# Mutating a nanobody against an HTH marR-type domain-containing protein

The target was a bacterial HTH marR-type domain-containing protein.

Target sequence: MLHKTGTRALDDYEITTQQWAVLGALTRPAFAEGVAVGDLAAFLLVTRQNLAGVLQRLEAMDYVERTVDANDNRSRLIRLTPKGRSLWDANMRPVIADYYDAALAGFSTEDRIHMIHYLDKMLTNFKALDPEASARHEEEVRAAAPAPTPRVRRVPSPRR

Starting nanobody, numbered sequentially along the chain: QVQLVESGGGLVQAGGSLRLSCAASGFTSRIKGMHWYRQAPGKEREWVAAIILSDGLTHYADSVKGRFTISRDNAKNTVYLQMNSLKPEDTAVYYCNVFGGIREFRLRQYWGQGTQVTVSS

Backbone model:
Amino acid sequence: MLHKTGTRALDDYEITTQQWAVLGALTRPAFAEGVAVGDLAAFLLVTRQNLAGVLQRLEAMDYVERTVDANDNRSRLIRLTPKGRSLWDANMRPVIADYYDAALAGFSTEDRIHMIHYLDKMLTNFKALDPEASARHEEEVRAAAPAPTPRVRRVPSPRR
Amino acid sequence: QVQLVESGGGLVQAGGSLRLSCAASGFTSRIKGMHWYRQAPGKEREWVAAIILSDGLTHYADSVKGRFTISRDNAKNTVYLQMNSLKPEDTAVYYCNVFGGIREFRLRQYWGQGTQVTVSS
């Protein structure tokens, strides 16, 4: 009988930034019962082709699943599995929260409010510099579900 | 050295109970969550349960929900898996798993050696 003693890291396991974004988006209450791939792609501001590849990998790892749309059994919805939700809650969300708490160390509530205001002013100025890019983005968002948070572009940080 | 040590496995009759423990040591950063996985002979490793160490929130695979309970002792960096109403299908090597170290959203997994659970009919 051979006995193993001790423990070692057996696997390196990396989740890409795109995979983090998909998992975070799927934690939204609006997506709790599932979301169509097109709506998820519009929400994430990515192409359906790009999203399909990311979803295939997440599905292979059992972090997301496809379910039948109750209103149309030929349609499939994407949602988190219990395993995927546990990864987000146990590992991803707390680590992201600790990272941002460290990054904002020394910032008062007042400082954070001012920072949001300054970023909003910058966003307004960027829209004025490129009205066609802004119009294209708004058209793409209009075709999709509502945005996740106000005022901050592409910073998915669901702390709740 | 990073260590995860499982214990509490054994042979038990169907309908019986076992309690597994997983003790973690040697991590340089605070562990945020701990998971149990299992691997039956000839099958891929499957996720079983998880607990968030800060608030005690738990998640379970559908196959064990209602029968298994995960709990924690943060002072000892230890989690427990109480397994009730055991079935022959629960026969597997049970592994403790922790994600540690983050760099640019990279998660590194750590695994224990596993503890054998055998449920006889």
């Amino acid at each position: 009988m051979l006995h193993k003693t001790g423990t070692r890291a057996l696997d390196d396991y990396e989740i890409t930034t795109q995979q983090w974004a998909v998992l975070g988006a799927l934690t939204r209450p609006a997506f709790a019962e599932g979301v169509a791939v097109g709506d998820l792609a519009a929400f994430l501001l990515v192409t359906r082709q790009n999203l399909a590849g990311v979803l295939q990998r997440l599905e292979a790892m059992d972090y997301v699943e496809r379910t039948v749309d109750a209103n149309d059994n030929r349609s499939r919805l994407i949602r988190l599995t219990p395993k995927g939700r546990s990864l987000w809650d146990a590992n991803m969300r707390p680590v992201i929260a600790d990272y941002y708490d460290a990054a904002l160390a020394g910032f008062s509530t007042e400082d954070r409010i001012h920072m949001i205001h300054y970023l909003d002013k910058m966003l307004t100025n960027f829209k004025a510099l490129d009205p066609e890019a802004s119009a294209r983005h708004e058209e793409e968002v209009r075709a999709a579900a509502p945005a996740p948070t106000p005022r901050v572009r592409r910073v998915p940080s669901p702390r709740r | 050295q990073v260590q995860l040590v499982e214990s509490g496995g054994g042979l038990v009759q169907a309908g019986g109970s076992l309690r597994l423990s997983c003790a973690a040591s040697g991590f340089t950063s605070r562990i945020k969550g701990m998971h149990w996985y299992r691997q039956a002979p000839g099958k891929e490793r499957e996720w079983v349960a998880a607990i968030i160490l800060s608030d005690g929130l738990t998640h379970y695979a559908d196959s064990v929900k209602g029968r298994f309970t995960i709990s924690r002792d943060n002072a000892k960096n230890t989690v427990y898996l109480q397994m009730n109403s055991l079935k022959p299908e629960d026969t597997a090597v049970y592994y403790c798993n922790v994600f540690g170290g983050i760099r640019e959203f990279r998660l590194r997994q750590y695994w224990g050696q596993g503890t054998q659970v055998t449920v006889s009919s």

All structures and binding outcomes described here came from prediction rather than measurement.

## K32Y/R108S

Compared with the starting nanobody, the first template, the K32Y/R108S mutant showed a large loss of predicted affinity. In CDR1, K32 had formed a salt bridge with target D98; tyrosine replaced it with a hydrogen bond and still lay against target P94. In CDR3, serine gave up the salt bridge from R108 to target D12. The binder shifted, losing packing at target D89 and W20. Removing two charge pairs together may have been costly, but neither mutation was isolated.

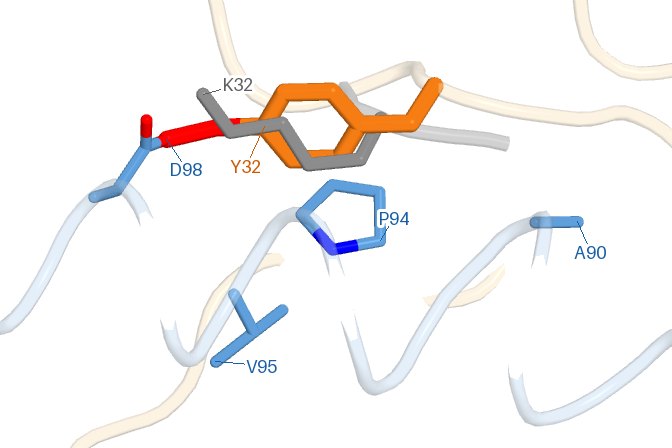
K32Y beside target P94 and D98, with the old side chain gray, the new one orange and target residues blue. In every panel, a dashed line is a polar contact in that particular model; the text goes by what most predictions agree on, which may be fewer bonds.

## I52V/L107R

With I52V/L107R, predicted affinity improved, and this mutant became the template. In CDR2, the smaller valine kept isoleucine's contacts with target D89 and A90. In CDR3, L107 had rested against target W20, whereas arginine only grazed target D12. The binder moved, losing the R108 salt bridge and a backbone hydrogen bond from F105 to target W20. These contacts did not explain the gain.

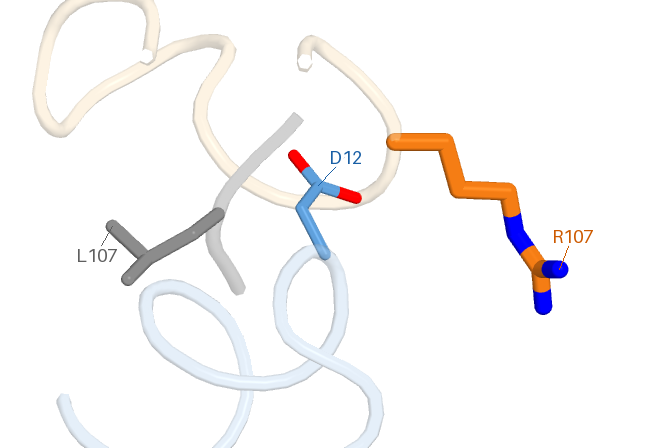
L107R near target D12, with the old binder laid onto the new pose.

## K32S/F99Y/I102H/R106T

K32S/F99Y/I102H/R106T was predicted to make little difference to binding and was not retained. Serine traded the salt bridge to target D98 for a hydrogen bond to the backbone of target A90. In CDR3, H102 hydrogen-bonded to target D98, where isoleucine had touched target V95. Y99 preserved the packing against target L87 and N91, and T106 met target W20 instead of brushing D12. The exchanges may have offset one another.

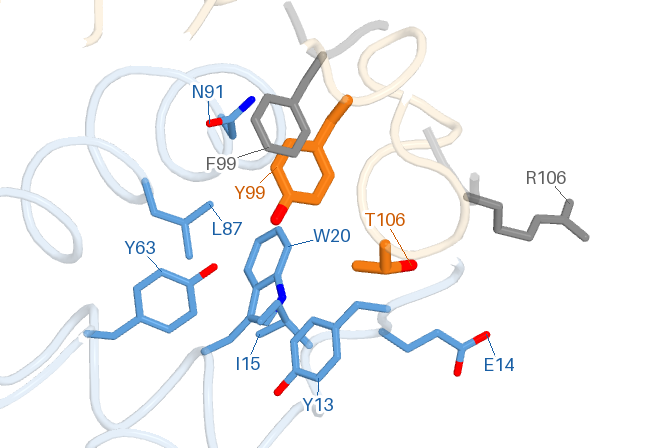
F99Y and R106T with target Y13, W20, L87 and N91.

## H35W/H59A/F99Y/R106K

Relative to the template, H35W/H59A/F99Y/R106K showed a large loss of computed affinity. The mutant could not be placed reliably, so its contacts were unknown. In the template, H35 of CDR1 hydrogen-bonded to target N91 and H59 of CDR2 to target D89, and both touched target S86. Because F99Y had been tolerated in the preceding combination and R106K conserved charge, the histidine replacements were the likelier causes: tryptophan could crowd the target helix, and alanine has no side-chain group for hydrogen bonding.

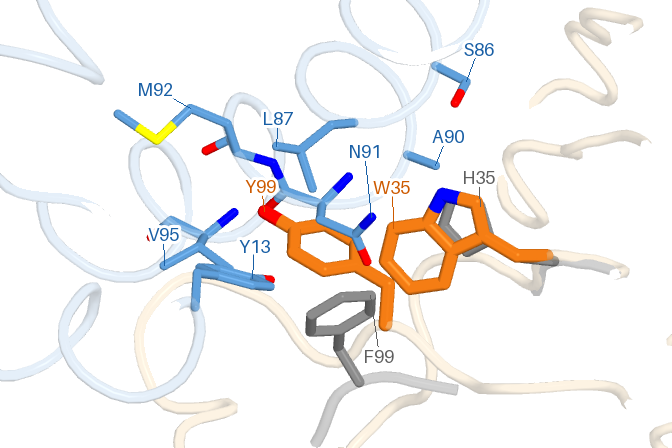
F99Y and H35W laid onto the template's pose, near target S86, L87 and N91.

## K32I/H59Q/I102L/R106F

Predicted affinity worsened sharply with K32I/H59Q/I102L/R106F. Again no dependable binding geometry emerged. Isoleucine could not reproduce the salt bridge from K32 to target D98, and glutamine may have fitted less well than the H59 ring against target R85, S86 and D89. The CDR3 mutations altered residues that had touched target V95 and grazed D12, and could also have contributed.

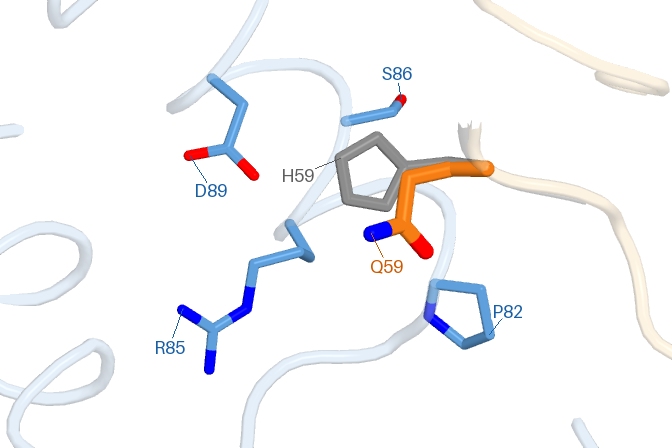
H59Q laid onto the template's pose, near target R85, S86 and D89.

## H35T/F105M

H35T/F105M was expected to impair binding severely. Threonine kept neither of histidine's contacts with target S86 and N91, perhaps because it was too short. In CDR3, M105 reached target L87, whereas F105 had no stable partner in this template. The binder shifted, separating K32 from target P94 and D98 and breaking the backbone hydrogen bond between G33 and target A90. The pattern suggested that H35 helped to seat CDR1.

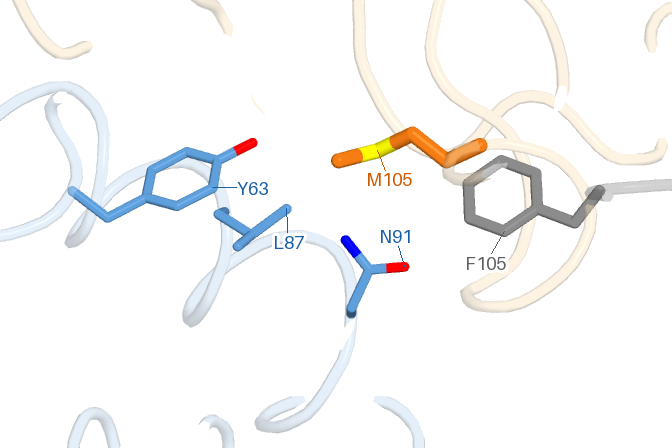
F105M near target Y63, L87 and N91, with the old binder laid onto the new pose.

## K32Y/S54G/G101A/E104L

Against the template, K32Y/S54G/G101A/E104L showed a gain in predicted affinity, and all four mutations were carried forward. In CDR3, E104 had lacked a lasting contact, but leucine settled against target V95, I96 and Y99, a patch suited to a nonpolar side chain. Y32 exchanged lysine's salt bridge for a hydrogen bond to target D98 and lay across P94, V95 and D98. A101 brushed target V95, while position 54 in CDR2 remained unengaged.

Elsewhere, binder R30 paired with target D98 and R107 hydrogen-bonded to the backbone of target N91, although H35 and I102 lost packing. The added hydrophobic contact plausibly helped, and R30 may have supplied the charge that K32Y removed. That mutation had fared badly alongside R108S, so its companions evidently mattered.

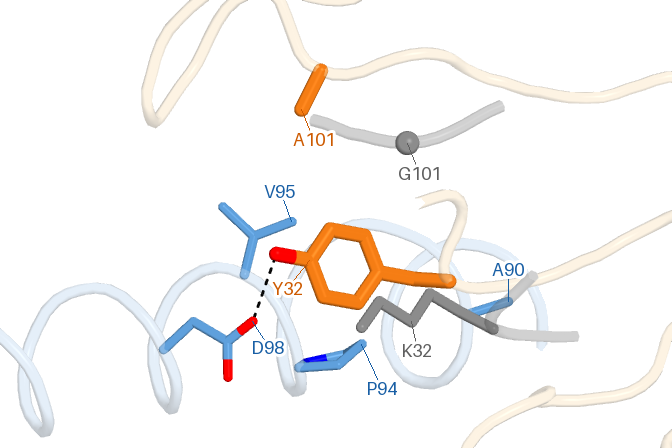
K32Y and G101A beside target P94, V95 and D98.

## Y32M/V52H/Q109Y/Y110L

For Y32M/V52H/Q109Y/Y110L, modelled affinity fell steeply. No trustworthy pose was available to show why. Methionine lacked the hydroxyl that Y32 offered target D98, and histidine added bulk where V52 met target D89 and A90. At the end of CDR3, Q109 had contacted target L10 and Y13, and Y110 target A9. Any of these sites could have been disturbed.

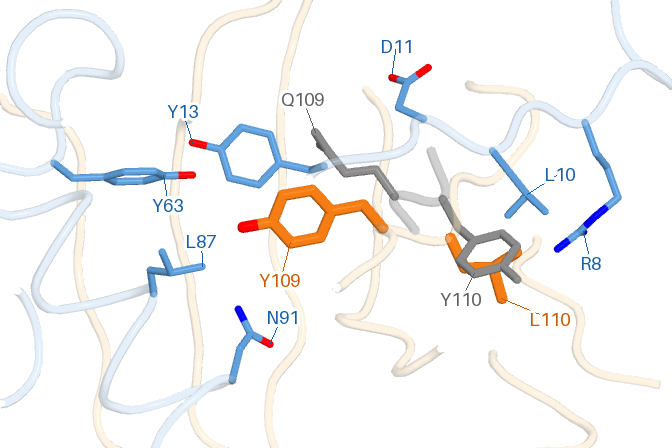
Q109Y and Y110L near target R8, L10 and Y13.

## Y32M/H59N

Y32M/H59N was predicted to weaken binding greatly. Methionine still touched target P94 and V95 but no longer engaged D98. Asparagine kept only target S86, losing histidine's contacts with R85 and D89. The binder shifted, and L104 and F105 lost hydrophobic packing. Hydrogen bonds to two target aspartates had disappeared together, suggesting that they helped to hold the binder in register.

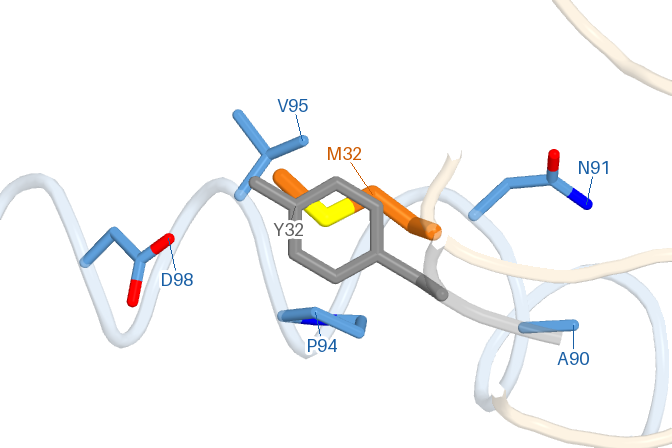
Y32M beside target P94, V95 and D98.

## L57M/I102R/F105W/Y110N

Compared with the template, L57M/I102R/F105W/Y110N showed a large drop in predicted affinity. In this template F105 lay against target W20 and M92, with a backbone hydrogen bond to W20; tryptophan merely skimmed target D12 through I15. N110 lost the contact with target A9, the previously unengaged position 102 gained only glancing contacts, and M57 in CDR2 stayed against target D89. As the pose changed, binder Y37, F99 and L104 also lost packing. The larger ring at 105 may not have fitted, although it was not tested alone.

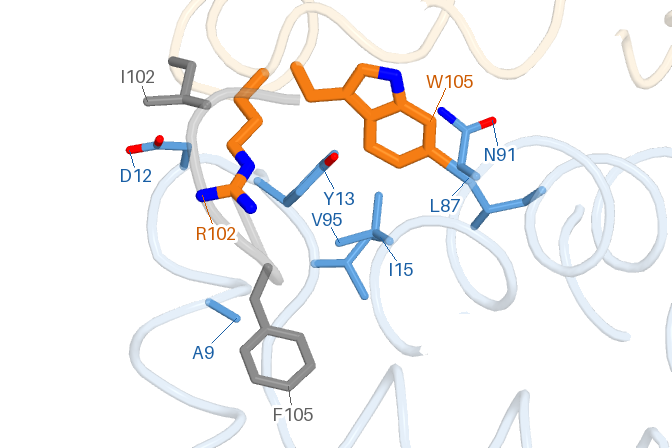
F105W and I102R near target A9, D12, Y13 and I15, with the old binder laid onto the new pose.

## F99L/G100E

With F99L/G100E, computed affinity rose, and the mutant became the template. Leucine kept phenylalanine's contact with target N91 but leaned against Y13 instead of L87. E100, like the glycine before it, had no persistent partner. Binder R107 also gained packing against target Y13, and H35 regained target S86. The smaller residue at 99 may have let CDR3 settle around target Y13, though an indirect effect of E100 remained possible.

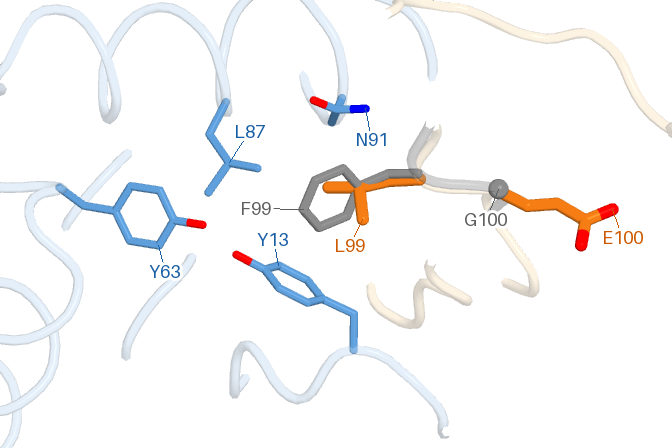
F99L and G100E with target Y13, L87 and N91.

## G33N/R108L

G33N/R108L was expected to impair binding. In CDR1, glycine had only grazed target A90, whereas asparagine contacted A90 and hydrogen-bonded to N91. However, binder H35 lost its packing against target S86, and L108 gave up a salt bridge to target D12, present again in this template, for a faint contact with D11. Leucine probably suited this acidic loop poorly, but the added bulk at 33 could also have been costly.

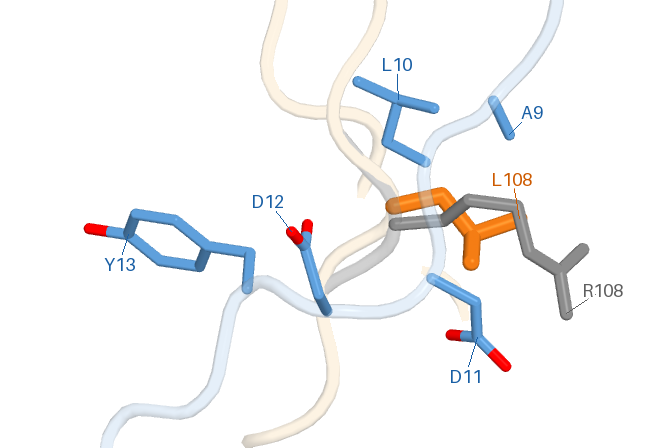
R108L beside target D11, D12 and Y13.

## R30F/D55E/L104D/R106H

Relative to the template, R30F/D55E/L104D/R106H showed a loss of predicted affinity. In CDR2, E55 preserved aspartate's salt bridge to target R93, but the other new residues made no sustained contact. F30 lost the charge pair with target D98, H106 lost those with target D12 and E14, and D104 left the patch formed by target V95, I96 and Y99. Poorer charge matching and lost hydrophobic packing were both plausible causes.

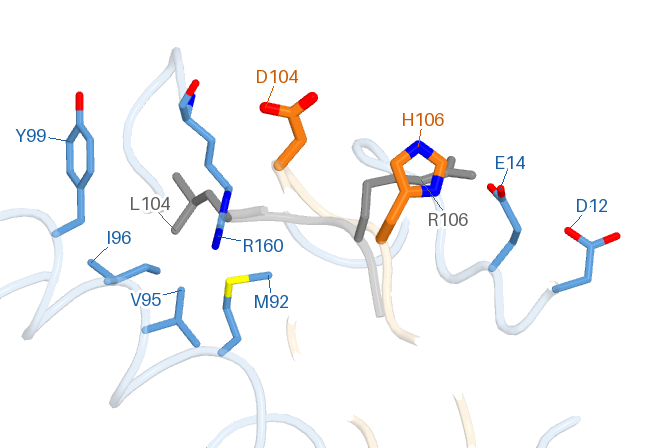
L104D and R106H with target D12, E14, V95, I96 and Y99.

## V52I/L57F/R106K/R107L

Predicted affinity worsened with V52I/L57F/R106K/R107L. R107 had come to touch target Y13, W20 and V95 and to hydrogen-bond to the N91 backbone; leucine retained only the packing and backbone bond with target Y13. K106 paired with target D12 but not E14, F57 lost target D89, and I52 matched valine's contacts. Binder D55 and F105 also lost interactions. Arginine's reach and multiple hydrogen-bond donors appeared useful at both 106 and 107.

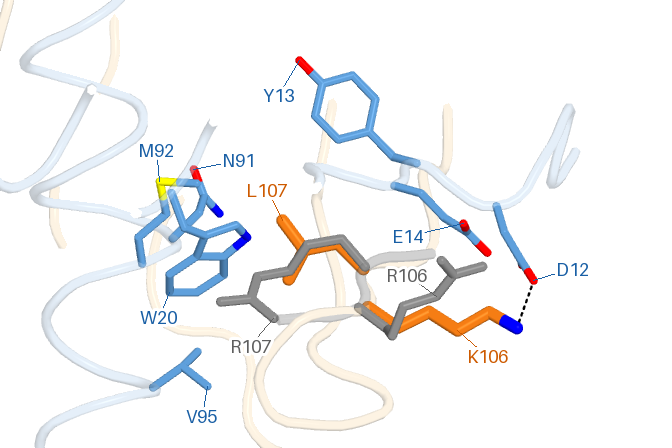
R107L and R106K with target D12, Y13, E14 and W20.

## R30H/Y32L

R30H/Y32L was predicted to weaken binding. Histidine lost arginine's salt bridge to target D98, and leucine kept target P94 and V95 but lost tyrosine's hydrogen bond to D98. Binder G33 regained its backbone bond to target A90, while A101 and R107 came away from target V95. As with Y32M, nonpolar packing alone seemed a poor substitute for also engaging the aspartate.

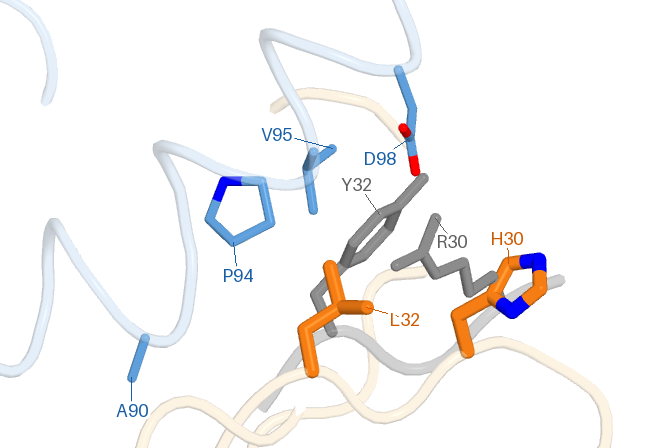
Y32L and R30H beside target P94, V95 and D98.

## The final design

The best design carried K32Y/I52V/S54G/F99L/G100E/G101A/E104L/L107R. Its predicted binding was far better than that of the starting nanobody, and its interface was modelled with confidence.

Final sequence: QVQLVESGGGLVQAGGSLRLSCAASGFTSRIYGMHWYRQAPGKEREWVAAIVLGDGLTHYADSVKGRFTISRDNAKNTVYLQMNSLKPEDTAVYYCNVLEAIRLFRRRQYWGQGTQVTVSS

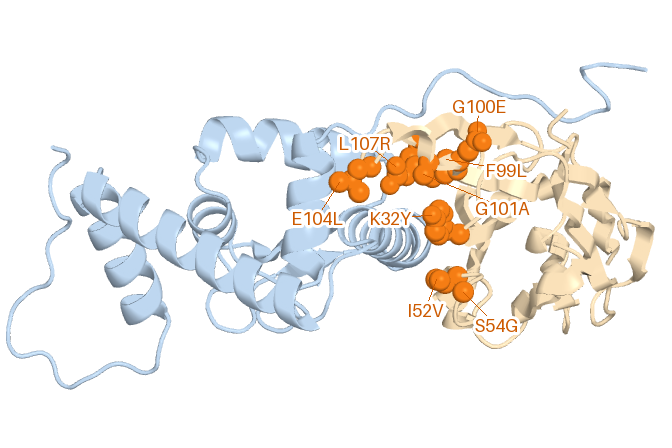
The final complex, with the target pale blue, the binder pale orange and side chains that differ from the start as orange spheres.

## What this target wanted from a binder

Because mutations came in groups, preferences at single positions remained inferences. Along the target's helical stretch from P82 to Y99, the predictions favored side chains that both packed and hydrogen-bonded: binder H35 at target N91, H59 at target D89 and Y32 at target D98. Binder R30 and D55 added salt bridges, while Y37, W47, V52 and L57 supplied packing.

In CDR3, they favored leucine at 104 for target V95, I96 and Y99, phenylalanine at 105 for target W20 and M92, and leucine at 99 beside target Y13. Arginines at 106 and 108 matched the target's acidic loop, and another at 107 spanned loop and helix. Binder Q109, W111 and Q113 made backbone hydrogen bonds to target L10, R8 and G6, respectively.

The predictions disfavored every combination that replaced binder H35 or H59. They also argued against leaving target D98 without a polar partner, placing an acidic residue at binder position 104, enlarging F105 or removing the CDR3 arginines once these were engaged.